The target is a YolD-like family protein from Peribacillus.

Target sequence: MLRDLDTDYHRQQKPIIDEFQSKEFDQRICYSMEYNYAVKITKWVDGFNYELVGRVHYVDPIHKEVRLKTEADEVERLMMSELIALFMQ

Starting design, an 88-residue minibinder: GIPDLDYDRVLLVQAENKDGHHFLKVVYDENGNIWVYSNKEKEYVKVSKKTVKEIEELVEEIVEAIEDEDYEEVEKLIKEVIEIVEKQ

The two are predicted to dock like this:
Amino acid sequence: MLRDLDTDYHRQQKPIIDEFQSKEFDQRICYSMEYNYAVKITKWVDGFNYELVGRVHYVDPIHKEVRLKTEADEVERLMMSELIALFMQ
Amino acid sequence: GIPDLDYDRVLLVQAENKDGHHFLKVVYDENGNIWVYSNKEKEYVKVSKKTVKEIEELVEEIVEAIEDEDYEEVEKLIKEVIEIVEKQ
Repeated sequence: MLRDLDTDYHRQQKPIIDEFQSKEFDQRICYSMEYNYAVKITKWVDGFNYELVGRVHYVDPIHKEVRLKTEADEVERLMMSELIALFMQ
Repeated sequence: GIPDLDYDRVLLVQAENKDGHHFLKVVYDENGNIWVYSNKEKEYVKVSKKTVKEIEELVEEIVEAIEDEDYEEVEKLIKEVIEIVEKQ
């Protein structure tokens, strides 16, 4: 109970991402990969925002999964549906 | 954007090592044709019927190399795809 109440207090609703923003994210991903720019991605998972910084190395067109390699040389996976912000670094 | 092509049918891969940065963009059109973007040509190059099977096999090898996190192999395979397409 107490943990659930405290956690719920800090939860954020998922921002609405419409079709135009989703296409813009796709274009930014492709652009970053073509020019080898790092990106800062914000993903929303279960009420919380997480920031990742790295280079996208693979986009799976069937599963809509993005794989990003961070500066710590770790591979992070995210679904396109989790993506709420993307900027070039 | 890519004219006349659906983004959802686009494979994107990149690899970087000491020899440079390599980016592969493969597009599958509505008629089942395969196109590969050439930075040298600044355009998409259509994969000919003569080479399509070879390109498909290389793309499969790229995906396997990505799953193995063998990025040296990914770079090698990207170069091979681009060379084949540019020499058609």

Every structure here, and every gain, loss or lack of change in binding, is a computational estimate, not a measurement.

## I66V

Ile66 sits on the binder's first helix, where it lies against the target's Tyr58. The substitution I66V trims this side chain slightly. Does the binder now hold the target more or less avidly?

Apparently neither: predicted binding is about the same, and the starting design remains the working design. Val66 still rests against Tyr58. Both side chains are greasy and similar in size, which probably explains the tie.

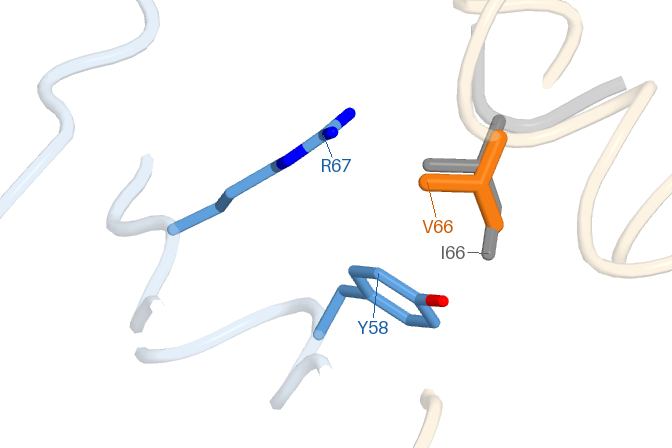
Close-up of I66V, with the old side chain in gray, the new one in orange, and the target's Tyr58 and Arg67 in blue. In every panel, a dashed line is a polar contact in that particular model; some don't hold up in repeat predictions, and the text doesn't count them.

## I2L/L11F/Q14W/I66V

I66V returns with three companions. Ile2, in the binder's leading loop, has no lasting contact with the target. On the first strand, Leu11 lies against the target's Tyr58, while Gln14 touches Met33, Val56 and His57, bonds through its side chain to Val56's backbone, and pairs backbone to backbone with His57. How do the four substitutions together change binding?

They boost it, by a large predicted margin, and all four carry forward. The pose shifts. Leu2 now reaches the target's Asp26, Gln27 and Cys30, and Phe11 adds Pro61 to Tyr58. Trp14 keeps His57 but gives up Met33 and Val56. More hydrophobic surface in contact may be the reason. I66V alone did little, but the credit can't be divided among the other three.

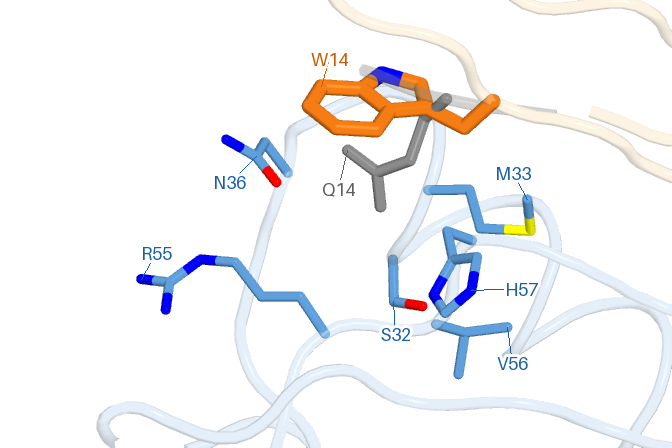
Close-up of Q14W, with the target's Ser32, Met33, Asn36, Arg55, Val56 and His57 drawn.

## K25E

Lys25, on the binder's second strand, lies against the target's Cys30 and forms a salt bridge with its Glu34. K25E reverses the charge. With respect to the target, does this design bind more tightly than the working design?

No; predicted binding is far weaker, and Lys25 stays. Glu25 still touches Cys30, but the salt bridge is gone. Two negative charges now sit where opposite charges met, and their repulsion is a likely cause.

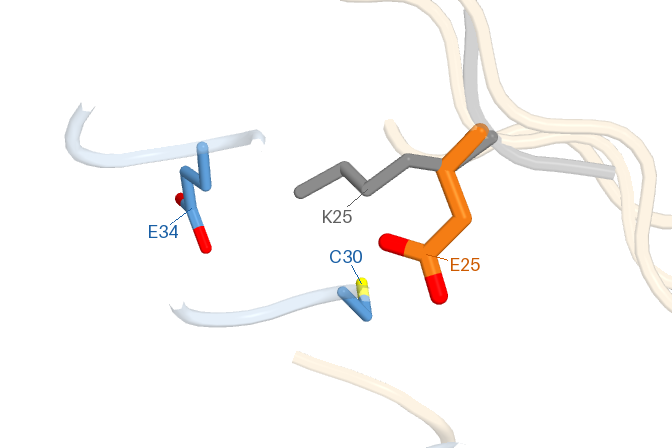
Close-up of K25E, with the target's Cys30 and Glu34 drawn.

## V10I

Val10, on the binder's first strand, only grazes the target's Asp26, Val59 and Pro61. V10I makes the side chain a little larger. A colleague thinks this design binds more poorly than the working design. Is that so?

No, it is predicted to bind better, and Ile10 carries forward. The new side chain makes firmer contact with Asp26 and Val59, probably because it is bulkier. The gain comes despite losses elsewhere: the binder's Phe11 leaves Tyr58, and its Tyr71 leaves His57.

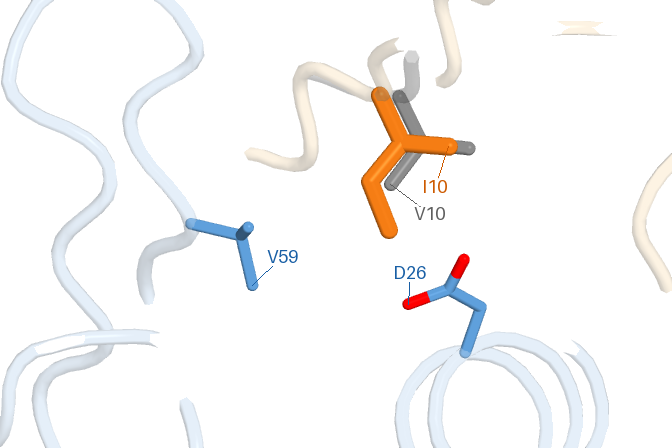
Close-up of V10I, with the target's Asp26 and Val59 drawn.

## W14Y

The binder's Trp14 lies against the target's His57 and pairs with it backbone to backbone. W14Y exchanges one aromatic side chain for another. Would you keep this design or drop it?

Either way; the prediction barely moves, so the working design keeps Trp14. Tyr14 retains both interactions with His57. An aromatic ring of either kind seems to serve here.

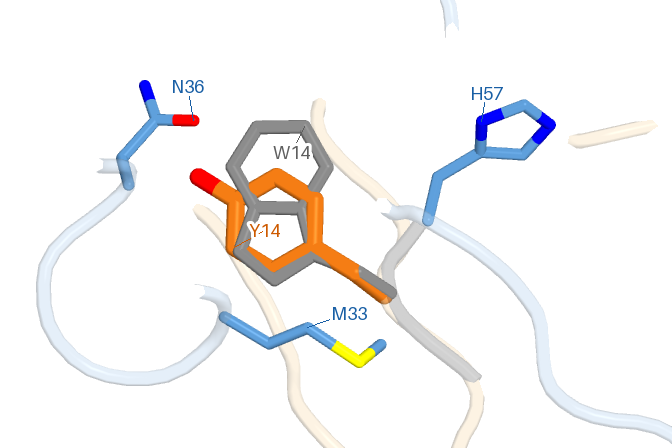
Close-up of W14Y, with the target's Met33, Asn36 and His57 drawn.

## L2I/F11L/W14N/V74A

Leu2 touches the target's Asp26, Gln27 and Cys30, and its backbone bonds to Gln27. Phe11 lies against Pro61, and Trp14 holds His57. Val74, on the binder's second helix, has no lasting contact. Does changing all four make the binder hold the target less or more avidly than the working design?

Much less avidly, by prediction, and none is kept. The pose shifts and Ile2 loses its contacts. Leu11 meets Tyr58 instead of Pro61, while Asn14 bonds to the target's Asn36 but lets go of His57. Lost hydrophobic and aromatic contact may be to blame, though no single substitution can be singled out.

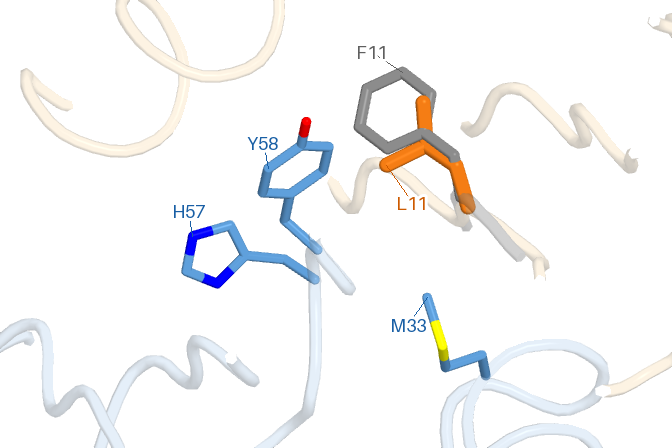
Close-up of F11L, the old binder laid onto the new pose, with the target's Met33, His57 and Tyr58 drawn.

## F11R

Now position 11 changes by itself. Phe11 lies against the target's Pro61, and F11R puts a long, positively charged side chain in its place. Is the target held more or less avidly?

Far less avidly, the model suggests, so Phe11 stays. The prediction settles on no dependable pose, and new contacts can't be read. Trading a hydrophobic ring for a charge beside a proline is a plausible cause.

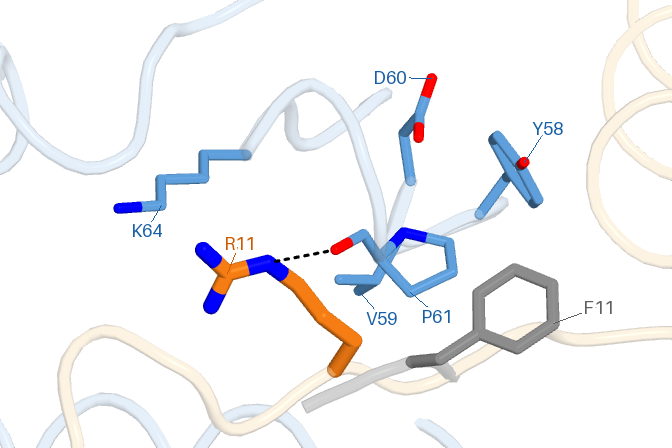
Close-up of F11R, with the target's Tyr58, Val59, Asp60, Pro61 and Lys64 drawn.

## Y7F/F11L/L12R/F23M

Tyr7, in the leading loop, touches the target's Lys23 and Asp26, with hydrogen bonds to both. Phe11 meets Pro61. Leu12 nestles against Cys30, Met33 and Val59 and pairs with Val59 through its backbone. Phe23, on the second strand, covers Cys30, Met33 and Glu34. What do these four substitutions do to binding?

They erode it severely, according to the prediction, and all are dropped. Again no trustworthy pose emerges, so the contacts can't say why. L12R, which places a charge among largely hydrophobic neighbors, is one suspect, but the trial doesn't isolate it.

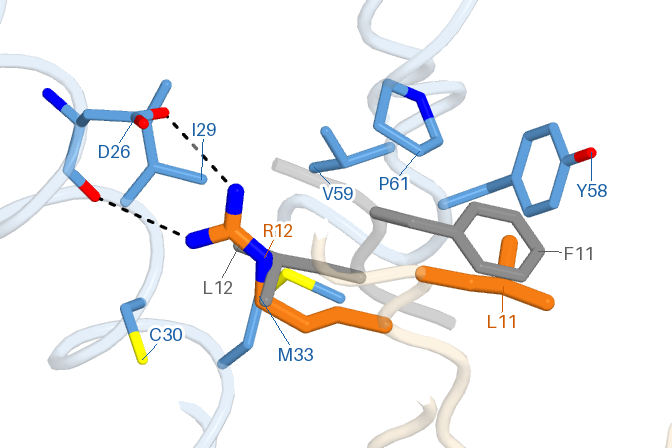
Close-up of L12R and F11L, with the target's Asp26, Ile29, Cys30, Met33, Tyr58, Val59 and Pro61 drawn.

## P3H/R9S/K25R/V63R

Pro3 has no lasting contact, and Arg9 only brushes the target's Pro61 and Lys64. Lys25 has its contact with Cys30 and its salt bridge with Glu34. Val63, on the first helix, lightly touches Tyr58, Asp60, Ile62 and His63. Does the combined design bind more tightly than the working design?

Yes, it is predicted to bind better, and all four substitutions carry forward. Arg63 forms a salt bridge with the target's Asp60 and lies against Ile62. Ser9 sits against Pro61, Arg25 preserves both of Lys25's interactions, and His3 merely brushes Gln27. The new opposite-charge pair at Asp60 may help, but the four were not tested apart.

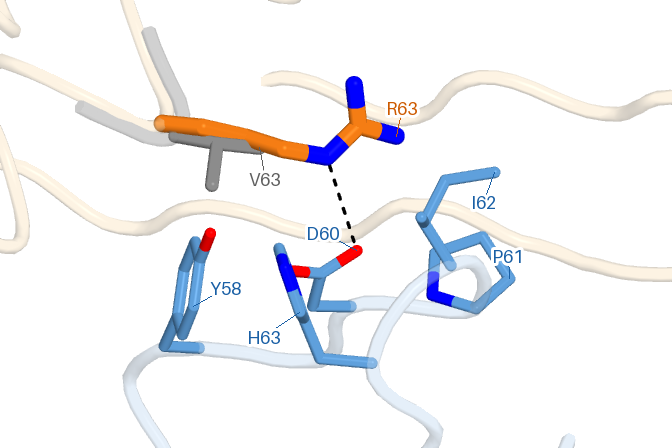
Close-up of V63R, with the target's Tyr58, Asp60, Pro61, Ile62 and His63 drawn.

## F11I/V13I/W14N/V66I

In the working design, Phe11 touches the target's Tyr58, Asp60 and Pro61. Val13 and Val66 both rest on Tyr58, and Trp14 contacts Asn36 and His57, with backbone pairing to the latter. My colleague expects this fourfold change to bind more poorly. Do you agree?

Your colleague has the prediction's support: binding is far weaker, and the working design stands. Ile11 keeps only Tyr58. Ile13 and Ile66 stay on Tyr58, and Asn14 actually makes several polar bonds. The smaller, ring-free side chain at position 11 may contribute, but the contacts don't fully explain so large a loss.

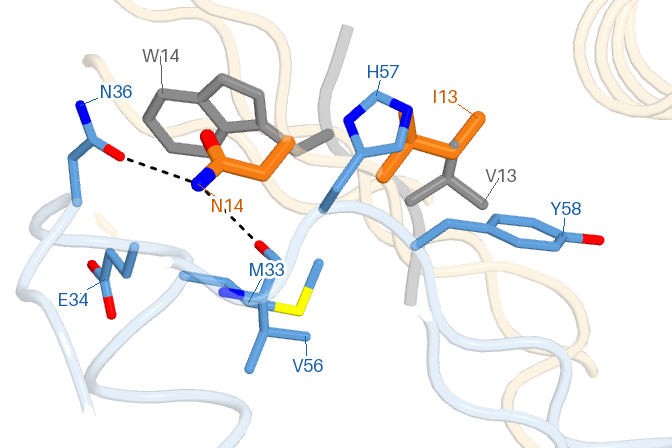
Close-up of W14N and V13I, with the target's Met33, Glu34, Asn36, Val56, His57 and Tyr58 drawn.

## R63M

Arg63 has its salt bridge with the target's Asp60 and its contact with Ile62. R63M removes the charge but keeps a long side chain. Keep this design, or drop it?

Either way; predicted binding is about the same, and the working design retains Arg63. Met63 lies against Pro61 and Ile62. Hydrophobic contact probably makes up for the missing salt bridge, which therefore doesn't look essential.

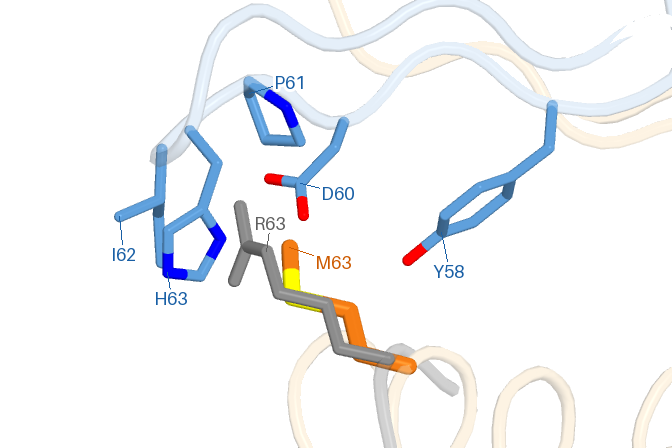
Close-up of R63M, with the target's Tyr58, Asp60, Pro61, Ile62 and His63 drawn.

## H3F/Y7H/F11M/R63Y

His3 just brushes the target's Gln27. Tyr7 engages Lys23 and Asp26, Phe11 touches Tyr58, Asp60 and Pro61, and Arg63 holds Asp60 and Ile62. With all four replaced, is the target bound less or more avidly than by the working design?

Far less avidly, on the model's estimate, and nothing carries forward. Yet many contacts survive. Phe3 gains Lys23, His7 keeps Asp26 but loses Lys23, Met11 keeps Tyr58 and Pro61, and Tyr63 reaches Tyr58, Asp60 and His63. These contacts don't account for the size of the drop.

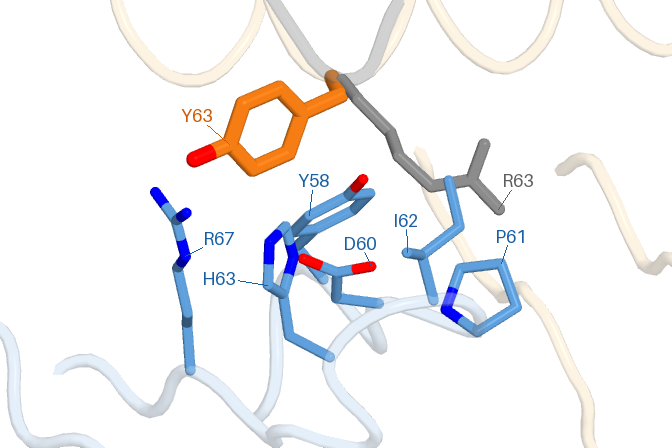
Close-up of R63Y, with the target's Tyr58, Asp60, Pro61, Ile62, His63 and Arg67 drawn.

## I10L/F11L/W14Y/V45I

Ile10 lies against the target's Asp26, Phe11 against Tyr58, Asp60 and Pro61, and Trp14 against Asn36 and His57. Val45, on the binder's fourth strand, has no lasting contact. After these four substitutions, is binding more or less avid?

Much less avid, it is predicted, so the working design is unchanged. The pose shifts. Leu10 now only skims Pro61, and Leu11 keeps just Tyr58. Tyr14 still pairs with His57, and Ile45 remains out of contact. Poorer hydrophobic contact at positions 10 and 11 may matter, but their effects can't be separated.

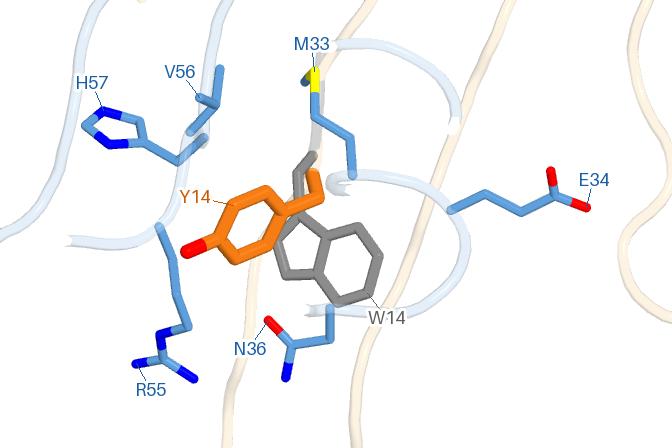
Close-up of W14Y, with the target's Met33, Glu34, Asn36, Arg55, Val56 and His57 drawn.

## Y7G

Tyr7 touches the target's Lys23 and Asp26, with a backbone hydrogen bond to Lys23 and another bond to Asp26. Y7G removes the whole side chain. What happens to binding?

It is weakened, the prediction says, plainly though not drastically, and Tyr7 stays. Gly7 has no lasting contact, and the pose shifts: Ile10 loses Asp26 and Leu12 loses Cys30. With no side chain, glycine has little to offer at this spot, a likely reason for the loss.

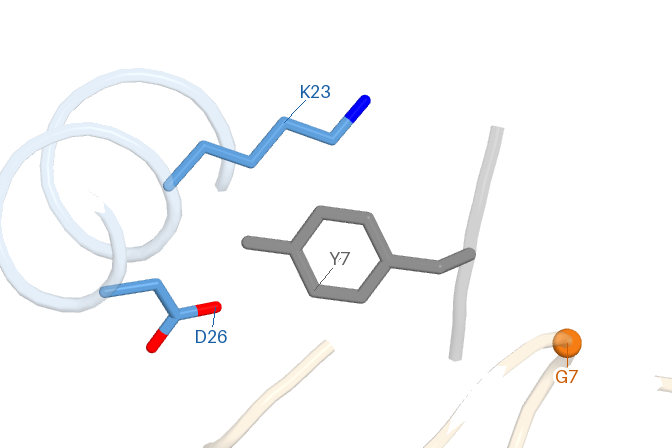
Close-up of Y7G, with the target's Lys23 and Asp26 drawn.

## H3K/I10V/Y44A/E67K

His3 brushes the target's Gln27, Ile10 lies against Asp26, and Tyr44, on the fourth strand, grazes Cys30. Glu67, on the first helix, forms a salt bridge with the target's Arg67. Does the design with all four changed bind more tightly than the working design?

No; binding is predicted to be far weaker, and all four are dropped. Lys3 and Ala44 have no lasting contact, and Val10 slips back to light touches on Val59 and Pro61. Lys67 faces the target's Arg67, like charge against like, which may be part of the cost.

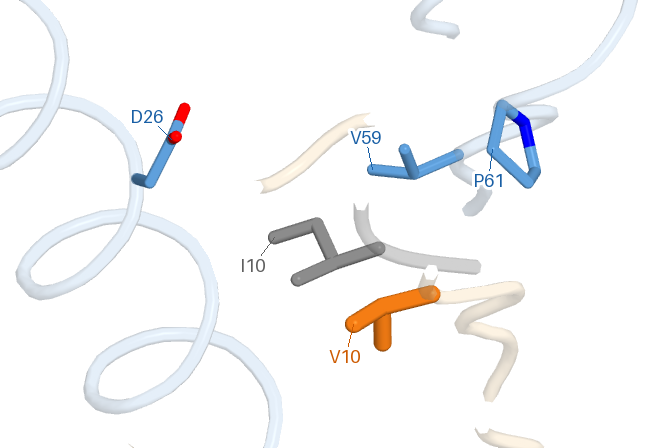
Close-up of I10V, with the target's Asp26, Val59 and Pro61 drawn.

## L2P/S9R/Y28F/E67I

Leu2 touches the target's Asp26 and Gln27, Ser9 sits against Pro61, and Tyr28, on the second strand, skims Pro61. The binder's Glu67 has its salt bridge with the target's Arg67. Would this design bind more poorly than the working design, as my colleague believes?

Yes, far more poorly, if the prediction holds, and the working design stands. Pro2 makes no lasting contact, and Arg9 and Phe28 only skim Pro61. Ile67 can't form a salt bridge, and Tyr7 loses its bonds to Lys23 and Asp26. The lost charge pair is a possible factor, but the trial blends four changes.

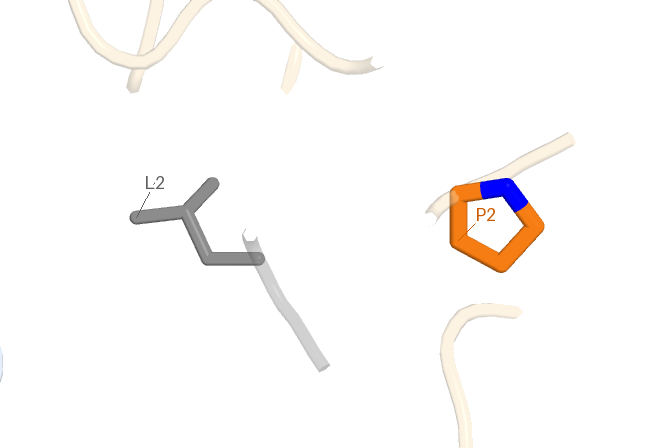
Close-up of L2P, the old binder laid onto the new pose, with no target residue close enough to be drawn.

## The design that remains

The overall best is the design that combines I2L, P3H, R9S, V10I, L11F, Q14W, K25R, V63R and I66V. It is predicted to bind far better than the starting design.

Final sequence: GLHDLDYDSIFLVWAENKDGHHFLRVVYDENGNIWVYSNKEKEYVKVSKKTVKEIEELVEEIREAVEDEDYEEVEKLIKEVIEIVEKQ

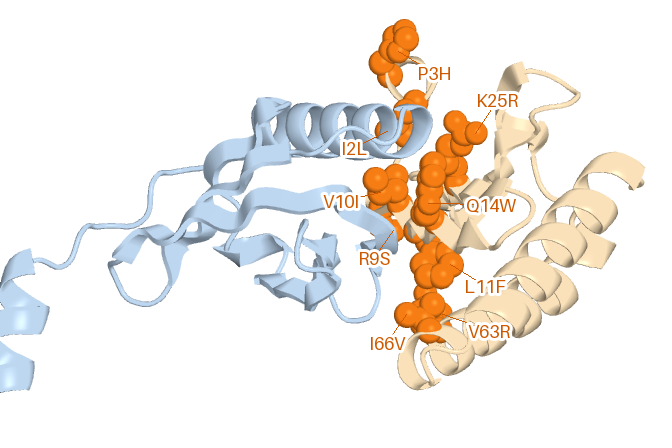
The whole final complex, with the target in pale blue, the binder in pale orange, and the side chains that differ from the start as orange spheres.

## What this target wants from a binder

The predictions favor a hydrophobic first strand. Phe suits position 11, beside the target's Tyr58 and Pro61. Arg there fares far worse on its own, and Leu, Ile and Met appear only in combinations that lose. At position 10, Ile beats Val. Position 14 accepts Trp or Tyr against His57, while Asn appears only in losing groups. Leu12 and Phe23 cover Cys30 and Met33, though they were challenged only together with other changes.

In the leading loop, Tyr7 earns its place beside Lys23 and Asp26, since glycine weakens binding. Leu2 looks useful, but its evidence comes entirely from combinations.

Charge matters most clearly at position 25, where a positive side chain meets the target's Glu34 and a negative one is costly. Glu67 faces the target's Arg67, and replacing it with Lys or Ile occurs only in losing groups. Position 63 is more forgiving: Arg and Met are predicted to do equally well. Position 66 takes Val or Ile against Tyr58.

What to avoid, then, is a like charge facing Glu34, a charge in place of Phe11, and an empty space where Tyr7 sits.